# Side-chain swaps in an antibody Fv designed against a SelB winged helix protein

The target is a bacterial translation elongation factor SelB winged helix type 3 domain-containing protein.

Target sequence: MRIDEVLQRIQGEYVEMPGLRLTAAQAQRLWGFERDVCNALLGALVDAKFLAQTRDGAFIRLDGARPTRSAVVKHGQNLAAA

Starting Fv, with VH and VL each numbered sequentially: VH: EVQLVQSGAEVKKPGESLKISCKGSGYTSKNYYIAWVRQMPGKGLEWMGMINMGPGIIRYSPSFQGQVTISADKSITTAYLQWSSLKASDTAMYYCARIEYTLDETPFYWGQGTLVTVSS VL: DIVMTQTPLSSPVTLGQPASISCRSSQSVLDEDGDNWLSWLQQRPGQPPRLLIYKASNRASGVPDRFSGSGAGTDFTLKISRVEAEDVGVYYCMQALDQTITFGGGTKVEIK

In silico complex, binder last:
Amino acid sequence: MRIDEVLQRIQGEYVEMPGLRLTAAQAQRLWGFERDVCNALLGALVDAKFLAQTRDGAFIRLDGARPTRSAVVKHGQNLAAA
Amino acid sequence: EVQLVQSGAEVKKPGESLKISCKGSGYTSKNYYIAWVRQMPGKGLEWMGMINMGPGIIRYSPSFQGQVTISADKSITTAYLQWSSLKASDTAMYYCARIEYTLDETPFYWGQGTLVTVSS
Amino acid sequence: DIVMTQTPLSSPVTLGQPASISCRSSQSVLDEDGDNWLSWLQQRPGQPPRLLIYKASNRASGVPDRFSGSGAGTDFTLKISRVEAEDVGVYYCMQALDQTITFGGGTKVEIK
């Protein structure tokens, strides 16, 4: 699966499940990625202002954020090089 | 009610190929794993690998990497375990198991097993 | 790989008496969220395995309360408070940390 498809899938899951709250370990187990890949995907979505990380380390969807292609374009090349 | 139904017993000769199946039903989750577990006659359980039925990520045990192929047809909720060239040492019971990593619990459901016998 | 070591290999028990099975992992199975990714399985003769305990101490649905799990990190115990005839079989510990799975070697529980 391409990196841009993965990022769109993750954003879709947060939209489908309002209030979804995942730590990095929970996200990794739910989706099955390697830890570094999972962290990079979550980080890309934080940088794109789709997710925020809480003080206790969970990733939540920001206040009505909608799926965006900007996270896909910005971080797709970095994940492909790994 | 989650159910895993595996394909029937197989009697094969060394060098032949084989693909066995594990069909699931009763699911409501999009993200779960199907694991394959070998049990040689009179021996314990060995994890061979697993596939995430959501993103399709496959993980192999180091002992089985390159020895078998795990795949799935998600449209019929079926996972597969495949050998390109069987050996007599592949004689064993093969189980599939469904693993759901939920936030609160980890349900673990097992198929009935597929007996594979490989002999001259 | 995380190696799981079970003791004893065989546990013959008089009906109604307790049984205790130990599992030690070569590395901690505790994740950063505080969960121990250790499960116990039961395999009755001629049957597939079934889940008894998950996350070290939680009984799976339908498992009698005579089964209990304890431990953290690297050392875990399964206890059966009063062994019944239906408890005969092989018991496995299993780790599932970081999307790999390894099993202990198994402990055979039998009635003497």
């Amino acid at each position: 699966m391409r990196i841009d498809e993965v990022l769109q899938r993750i954003q879709g899951e947060y939209v489908e499940m309002p209030g979804l709250r995942l730590t990095a370990a929970q996200a990794q187990r739910l989706w099955g990625f390697e830890r570094d890949v999972c962290n990079a995907l979550l980080g890309a979505l934080v940088d794109a202002k789709f997710l925020a990380q809480t003080r206790d380390g969970a990733f939540i969807r920001l206040d009505g954020a909608r799926p965006t292609r900007s996270a896909v374009v910005k971080h797709g090349q970095n994940l492909a090089a790994a | 009610e989650v159910q895993l139904v595996q394909s029937g017993a197989e009697v094969k000769k060394p060098g032949e190929s084989l693909k066995i199946s594990c069909k699931g039903s009763g699911y409501t989750s999009k993200n779960y794993y199907i694991a394959w577990v070998r049990q040689m006659p009179g021996k314990g359980l060995e994890w061979m690998g697993m596939i995430n039925m959501g993103p399709g990520i496959i993980r192999y045990s180091p002992s089985f990497q390159g020895q078998v192929t795990i795949s799935a047809d998600k449209s019929i909720t079926t996972a597969y375990l495949q050998w390109s060239s069987l050996k007599a040492s592949d004689t064993a019971m093969y189980y599939c198991a469904r693993i759901e990593y939920t936030l609160d619990e980890t349900p673990f459901y097992w198929g009935q097993g597929t007996l594979v016998t490989v002999s001259s | 790989d995380i190696v799981m070591t079970q003791t004893p290999l065989s546990s013959p028990v008089t009906l109604g008496q307790p049984a205790s099975i130990s599992c030690r992992s070569s590395q901690s199975v505790l994740d950063e969220d505080g969960d121990n990714w250790l499960s116990w399985l039961q395999q009755r003769p001629g049957q597939p395995p079934r889940l008894l305990i998950y996350k070290a101490s939680n009984r799976a649905s339908g498992v009698p309360d005579r089964f209990s799990g304890s431990g953290a990190g690297t050392d875990f115990t399964l206890k059966i408070s009063r062994v019944e005839a239906e408890d005969v079989g092989v018991y496995y510990c299993m780790q599932a940390l970081d999307q790999t799975i390894t099993f202990g070697g198994g402990t055979k529980v039998e009635i003497k």

All structures and binding outcomes here are computed predictions, not measurements.

## 1. VH N52E/L103P and VL E32D

For predicted binding, VH N52E/L103P with VL E32D is very harmful. In the starting design, VH Asn52 hydrogen-bonds to the backbone of target Leu30 and Trp31, and VH Leu103 rests against target Gln26. VL Glu32 touches target Ala25 and forms a salt bridge with Arg35.

The variant cannot be placed reliably on the target. Glutamate may be unable to replace asparagine as a hydrogen-bond donor, but any of the three swaps could be responsible.

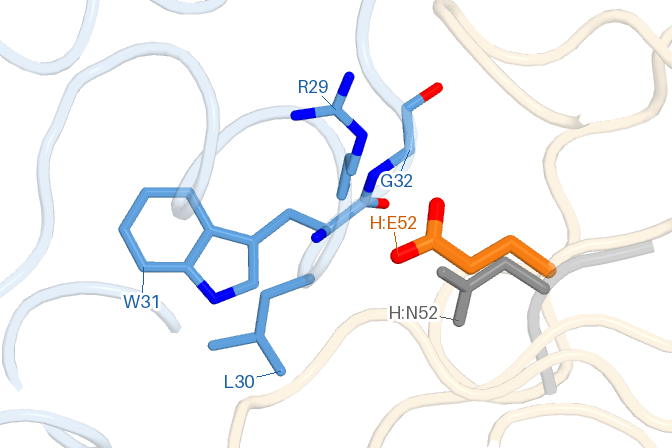
VH N52E laid onto the earlier pose near target Leu30 and Trp31, with the old side chain gray, the new one orange and target residues blue. Dashes in these pictures mark polar contacts in a single prediction; the text follows the consensus of the predictions, so the two can differ.

## 2. VH G54V

VH G54V amounts to a large predicted setback. VH Gly54, in CDR-H2, only grazes target Arg9, yet with valine there no dependable binding orientation emerges. The loop may need glycine's backbone freedom, or may lack room for a branched side chain. The starting design stays.

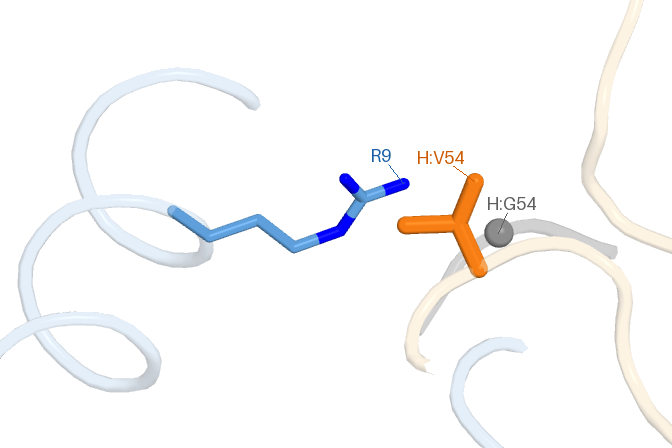
VH G54V laid onto the earlier pose beside target Arg9.

## 3. VH P55F

With VH P55F, modelled binding appears greatly enhanced. Proline reaches target Trp31 and Phe33, while phenylalanine keeps both and adds Met1, Val6, Arg9 and Ile10. The larger ring probably covers more of this mostly nonpolar patch.

Next door, the backbone of VH Gly54 gains a hydrogen bond to target Arg9. The apparent costs are that VH Lys74 nears that same positive residue and VH Leu103 leaves target Gln26. This variant becomes the best design so far.

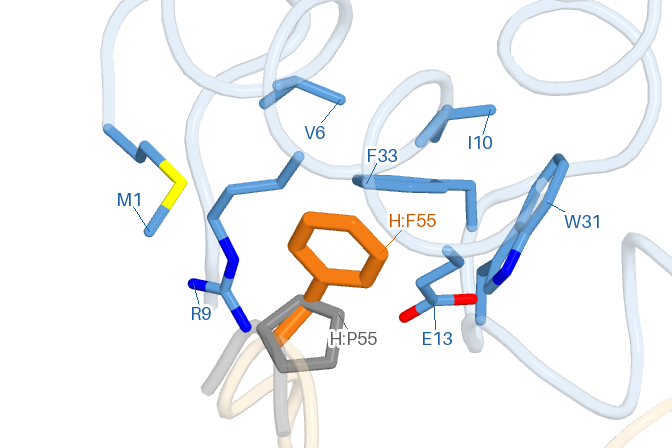
VH P55F among target Met1, Val6, Arg9, Ile10, Trp31 and Phe33.

## 4. VL Q99F

The predicted change in binding for VL Q99F is negligible. Glutamine, in CDR-L3, hydrogen-bonds to the backbone of target Gly32 and Phe33, whereas phenylalanine lies against those residues and Gln28. The added packing may roughly repay the lost hydrogen bonds. VH Phe55 also loses touch with target Ile10, and the swap is not kept.

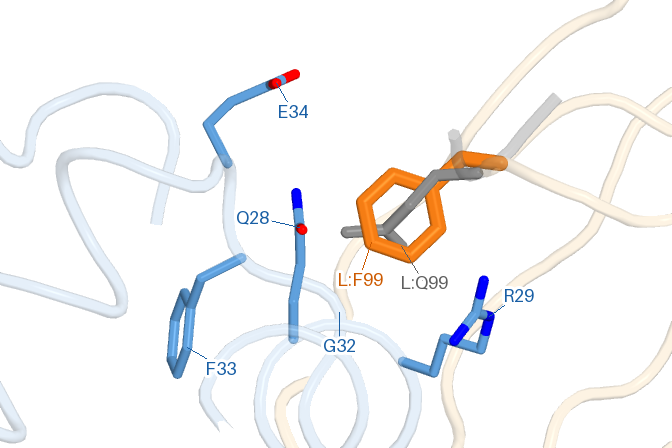
VL Q99F beside target Gln28, Gly32 and Phe33.

## 5. VL D31S/E32I/D33G

The binder bearing VL D31S/E32I/D33G is predicted to fall far short of the best design so far. In CDR-L1, VL Asp31 pairs with target Arg29, VL Glu32 pairs with target Arg35, and VL Asp33 hydrogen-bonds to target Thr23. None of their replacements holds a lasting contact. Removing three acids opposite two arginines plausibly explains the loss, though each swap's share is unknown.

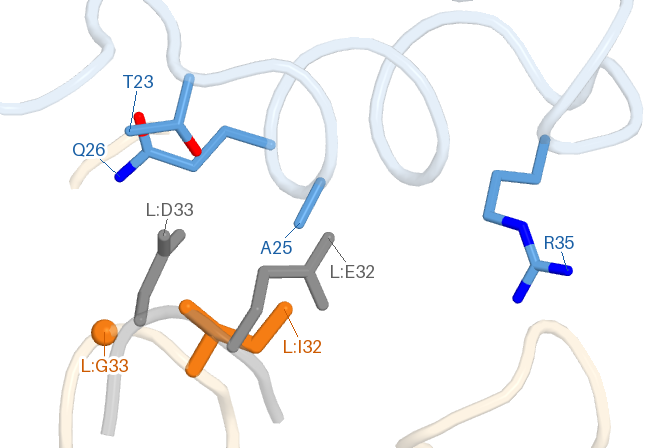
VL E32I/D33G near target Thr23, Ala25 and Arg35.

## 6. VH L103P/F108I and VL Q99F

For predicted binding, VH L103P/F108I with VL Q99F is beneficial. VL Phe99 again trades backbone hydrogen bonds for packing, now against target Gln28, Arg29, Gly32 and Phe33. VH Pro103 brushes target Arg21, Leu22 and Gln26, where leucine had no persistent contact. VH position 108 makes none before or after.

Because VL Q99F alone is neutral, the VH swaps probably contribute, perhaps by shaping CDR-H3, but the contacts do not show how. All three are carried forward.

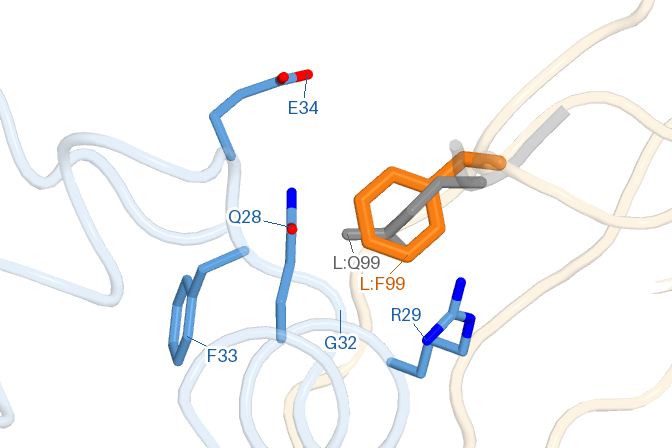
VL Q99F beside target Gln28, Arg29, Gly32 and Phe33.

## 7. VH F55P

VH F55P is a large setback in the predictions. The restored proline touches target Arg9, Trp31 and Phe33 but gives up Met1 and Val6. VH Asn52 loses both hydrogen bonds to the target backbone, and VH Tyr33 loses one. New hydrogen bonds to target Arg9 and Trp31 apparently cannot compensate, which supports the value of the ring. VH Phe55 stays.

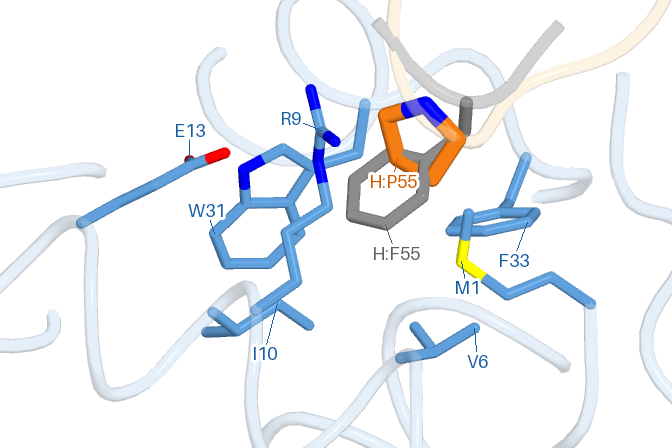
VH F55P among target Met1, Val6, Arg9, Trp31 and Phe33.

## 8. VH Y33K

With VH Y33K, computed binding appears diminished. VH Tyr33, in CDR-H1, hydrogen-bonds to the backbone of target Arg29 and Gly32. Lysine drops those bonds and puts a positive charge near target Arg29, which also loses its salt bridge to VL Asp31. These costs seem to outweigh a few contacts gained elsewhere, and the swap is discarded.

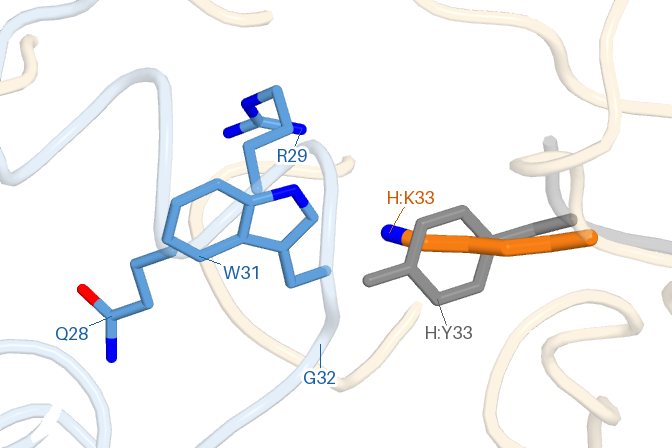
VH Y33K near target Arg29 and Gly32.

## 9. VH R59Y/Y101I and VL A96E

The expected change in binding for VH R59Y/Y101I with VL A96E is a decrease. VH Tyr59 preserves arginine's hydrogen bond to the backbone of target Gly32 but forfeits the salt bridge with Glu34. VH Ile101 touches target Arg29, as tyrosine did, and adds Leu30. VL Glu96 makes a backbone hydrogen bond to target Arg29, which alanine only skimmed.

VH Tyr33 also loses its bond to target Gly32. The missing salt bridge is a plausible cause of the decrease, but it is not tested alone.

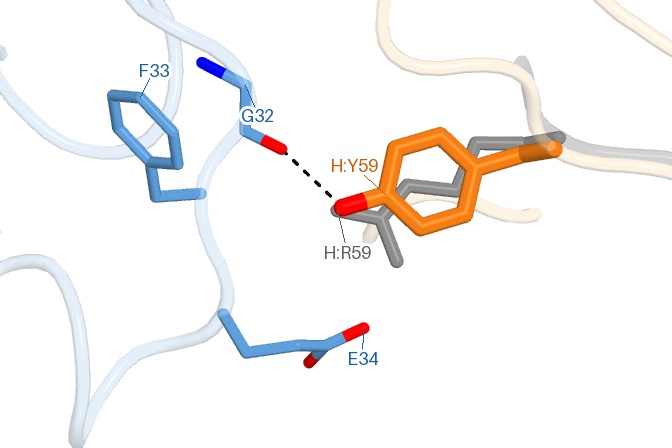
VH R59Y beside target Gly32, Phe33 and Glu34.

## 10. VH F55I

The binder bearing VH F55I is predicted to perform far below the best design so far. Isoleucine retains target Trp31 and Phe33 but misses Met1, Val6 and Arg9, and the hydrogen bond from VH Gly54 to target Arg9 disappears. Being hydrophobic seems insufficient here, so the reach and flat shape of phenylalanine probably matter.

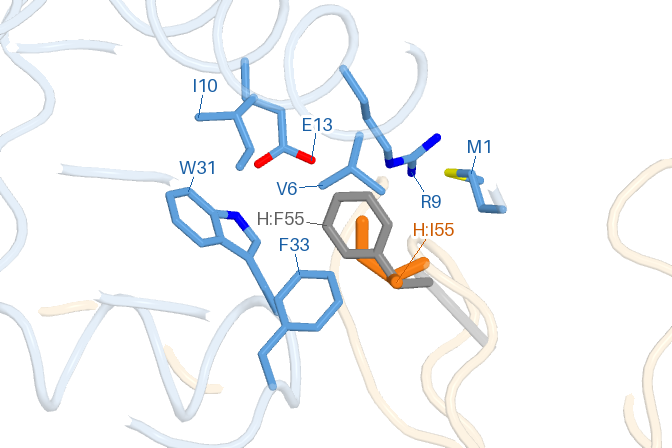
VH F55I among target Met1, Val6, Arg9, Trp31 and Phe33.

## 11. VH I58M and VL E32D/W37R

For modelled binding, VH I58M with VL E32D/W37R is harmful. VH position 58 scarcely meets target Ala82 with either side chain. VL Asp32, one carbon shorter than glutamate, loses both the salt bridge with target Arg35 and the contact with Ala25. VL Arg37 lies against target Arg29 as tryptophan did, but brings like charges together. Shorter reach and repulsion could both contribute.

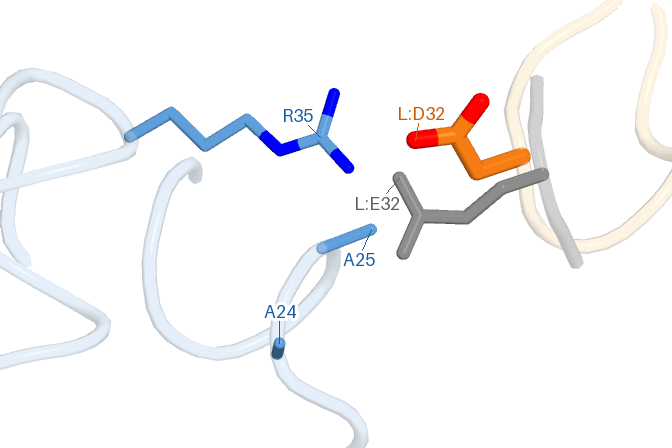
VL E32D near target Ala24, Ala25 and Arg35.

## 12. VH N52L/R59Y and VL D33F

Together, VH N52L/R59Y and VL D33F are a major predicted setback. The swaps remove the VH amide that bonds to the backbone of target Leu30 and Trp31, the VH charge that pairs with target Glu34, and the VL acid that bonds to target Thr23. Losing so many polar partners may explain the result, but the variant's placement is too uncertain to reveal new contacts.

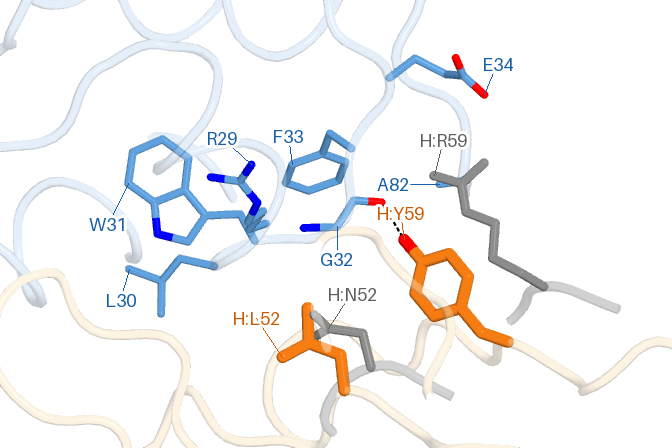
VH N52L/R59Y near target Leu30, Trp31, Gly32 and Glu34.

## 13. VH Y33A

With VH Y33A, predicted binding appears weakened. Alanine loses tyrosine's bonds to the backbone of target Arg29 and Gly32. VH Asn52 moves its hydrogen bonding from target Leu30 and Trp31 to Arg29, and VH Asn31 releases target Glu13. Alanine adds no charge, so the setback it shares with lysine suggests that tyrosine itself is useful here.

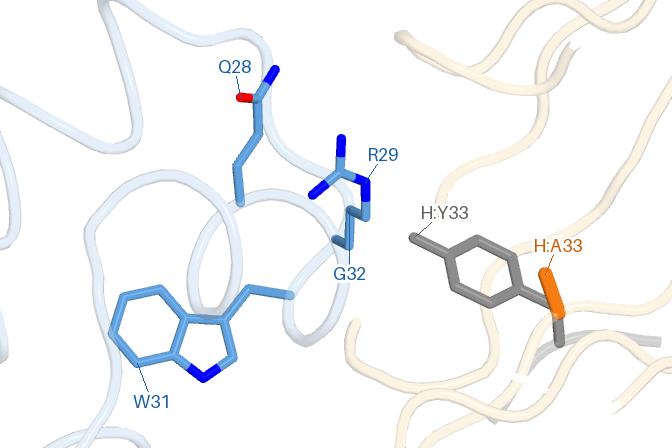
VH Y33A near target Arg29, Trp31 and Gly32.

## 14. VH F55Y/P103G and VL L97D

The computed change in binding for VH F55Y/P103G with VL L97D is a large decrease. VH Tyr55 keeps most of phenylalanine's contacts, exchanges target Met1 for Ile10, and hydrogen-bonds to target Glu13 and Trp31. VH Gly103 loses proline's light contacts, and VL Asp97 replaces a backbone hydrogen bond to target Arg29 with a salt bridge. Elsewhere, VH Gly54 loses its bond to target Arg9, and VL Asp31 no longer packs against target Arg29.

The contacts do not readily explain so large a drop. Burying a hydroxyl or loosening CDR-H3 might cost more than the new bonds return.

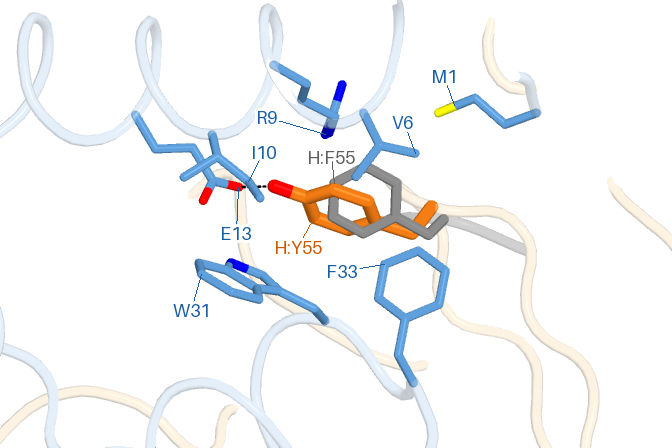
VH F55Y among target Val6, Arg9, Ile10, Glu13 and Trp31.

## 15. VH Y33L and VL D31R/F99I

The binder bearing VH Y33L with VL D31R/F99I is predicted to trail the best design so far by a wide margin. VH Leu33 touches target Leu30 but lacks tyrosine's hydrogen bonds. VL Arg31 turns a salt bridge with target Arg29 into a meeting of like charges, and VL Ile99 retains only target Gln28. The whole binder shifts on the target, so no single swap can be blamed.

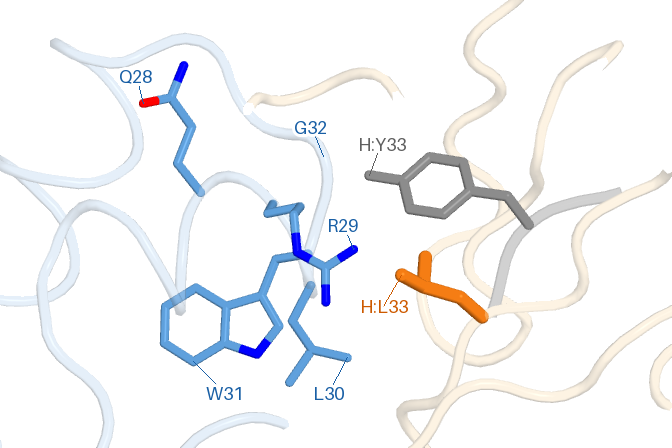
VH Y33L near target Arg29, Leu30 and Gly32.

## What this target wants from a binder

The best design overall is variant 6, which carries VH P55F/L103P/F108I and VL Q99F. It is predicted to bind far better than the starting design, with a confidently modelled interface.

Final sequence: VH: EVQLVQSGAEVKKPGESLKISCKGSGYTSKNYYIAWVRQMPGKGLEWMGMINMGFGIIRYSPSFQGQVTISADKSITTAYLQWSSLKASDTAMYYCARIEYTPDETPIYWGQGTLVTVSS VL: DIVMTQTPLSSPVTLGQPASISCRSSQSVLDEDGDNWLSWLQQRPGQPPRLLIYKASNRASGVPDRFSGSGAGTDFTLKISRVEAEDVGVYYCMQALDFTITFGGGTKVEIK

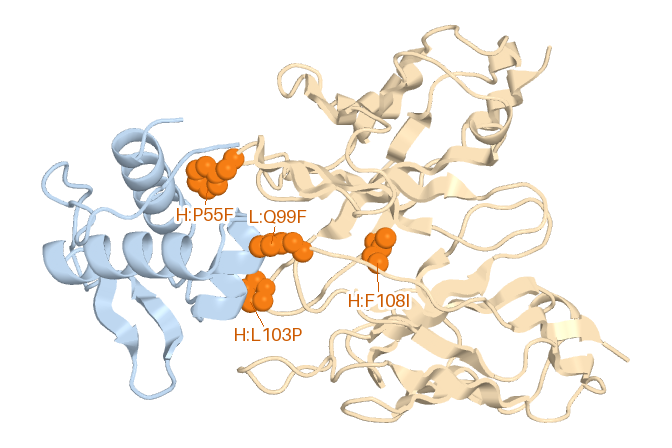
The final complex, with the target pale blue, the binder pale orange and side chains that differ from the start as orange spheres.

The predictions most clearly favor phenylalanine at VH 55, spanning target Met1, Val6, Arg9, Trp31 and Phe33. Proline and isoleucine fall well short, as does the one combination containing tyrosine. Single swaps also support keeping the small VH Gly54 beside that ring and VH Tyr33 bonded to the target backbone.

Evidence from combined swaps is less specific. It favors an amide at VH 52 for the backbone of target Leu30 and Trp31, arginine at VH 59 for target Glu34, and the acidic VL Asp31, Glu32 and Asp33 for target Arg29, Arg35 and Thr23. The rings of VH Tyr101, VL Trp37 and VL Phe99 gather around target Arg29, though VL Phe99 is favored only as part of a set with VH Pro103 and Ile108.

The predictions argue against placing positive charge near target Arg29, shortening or removing salt-bridge partners, and assuming that more hydrogen bonds must mean tighter binding.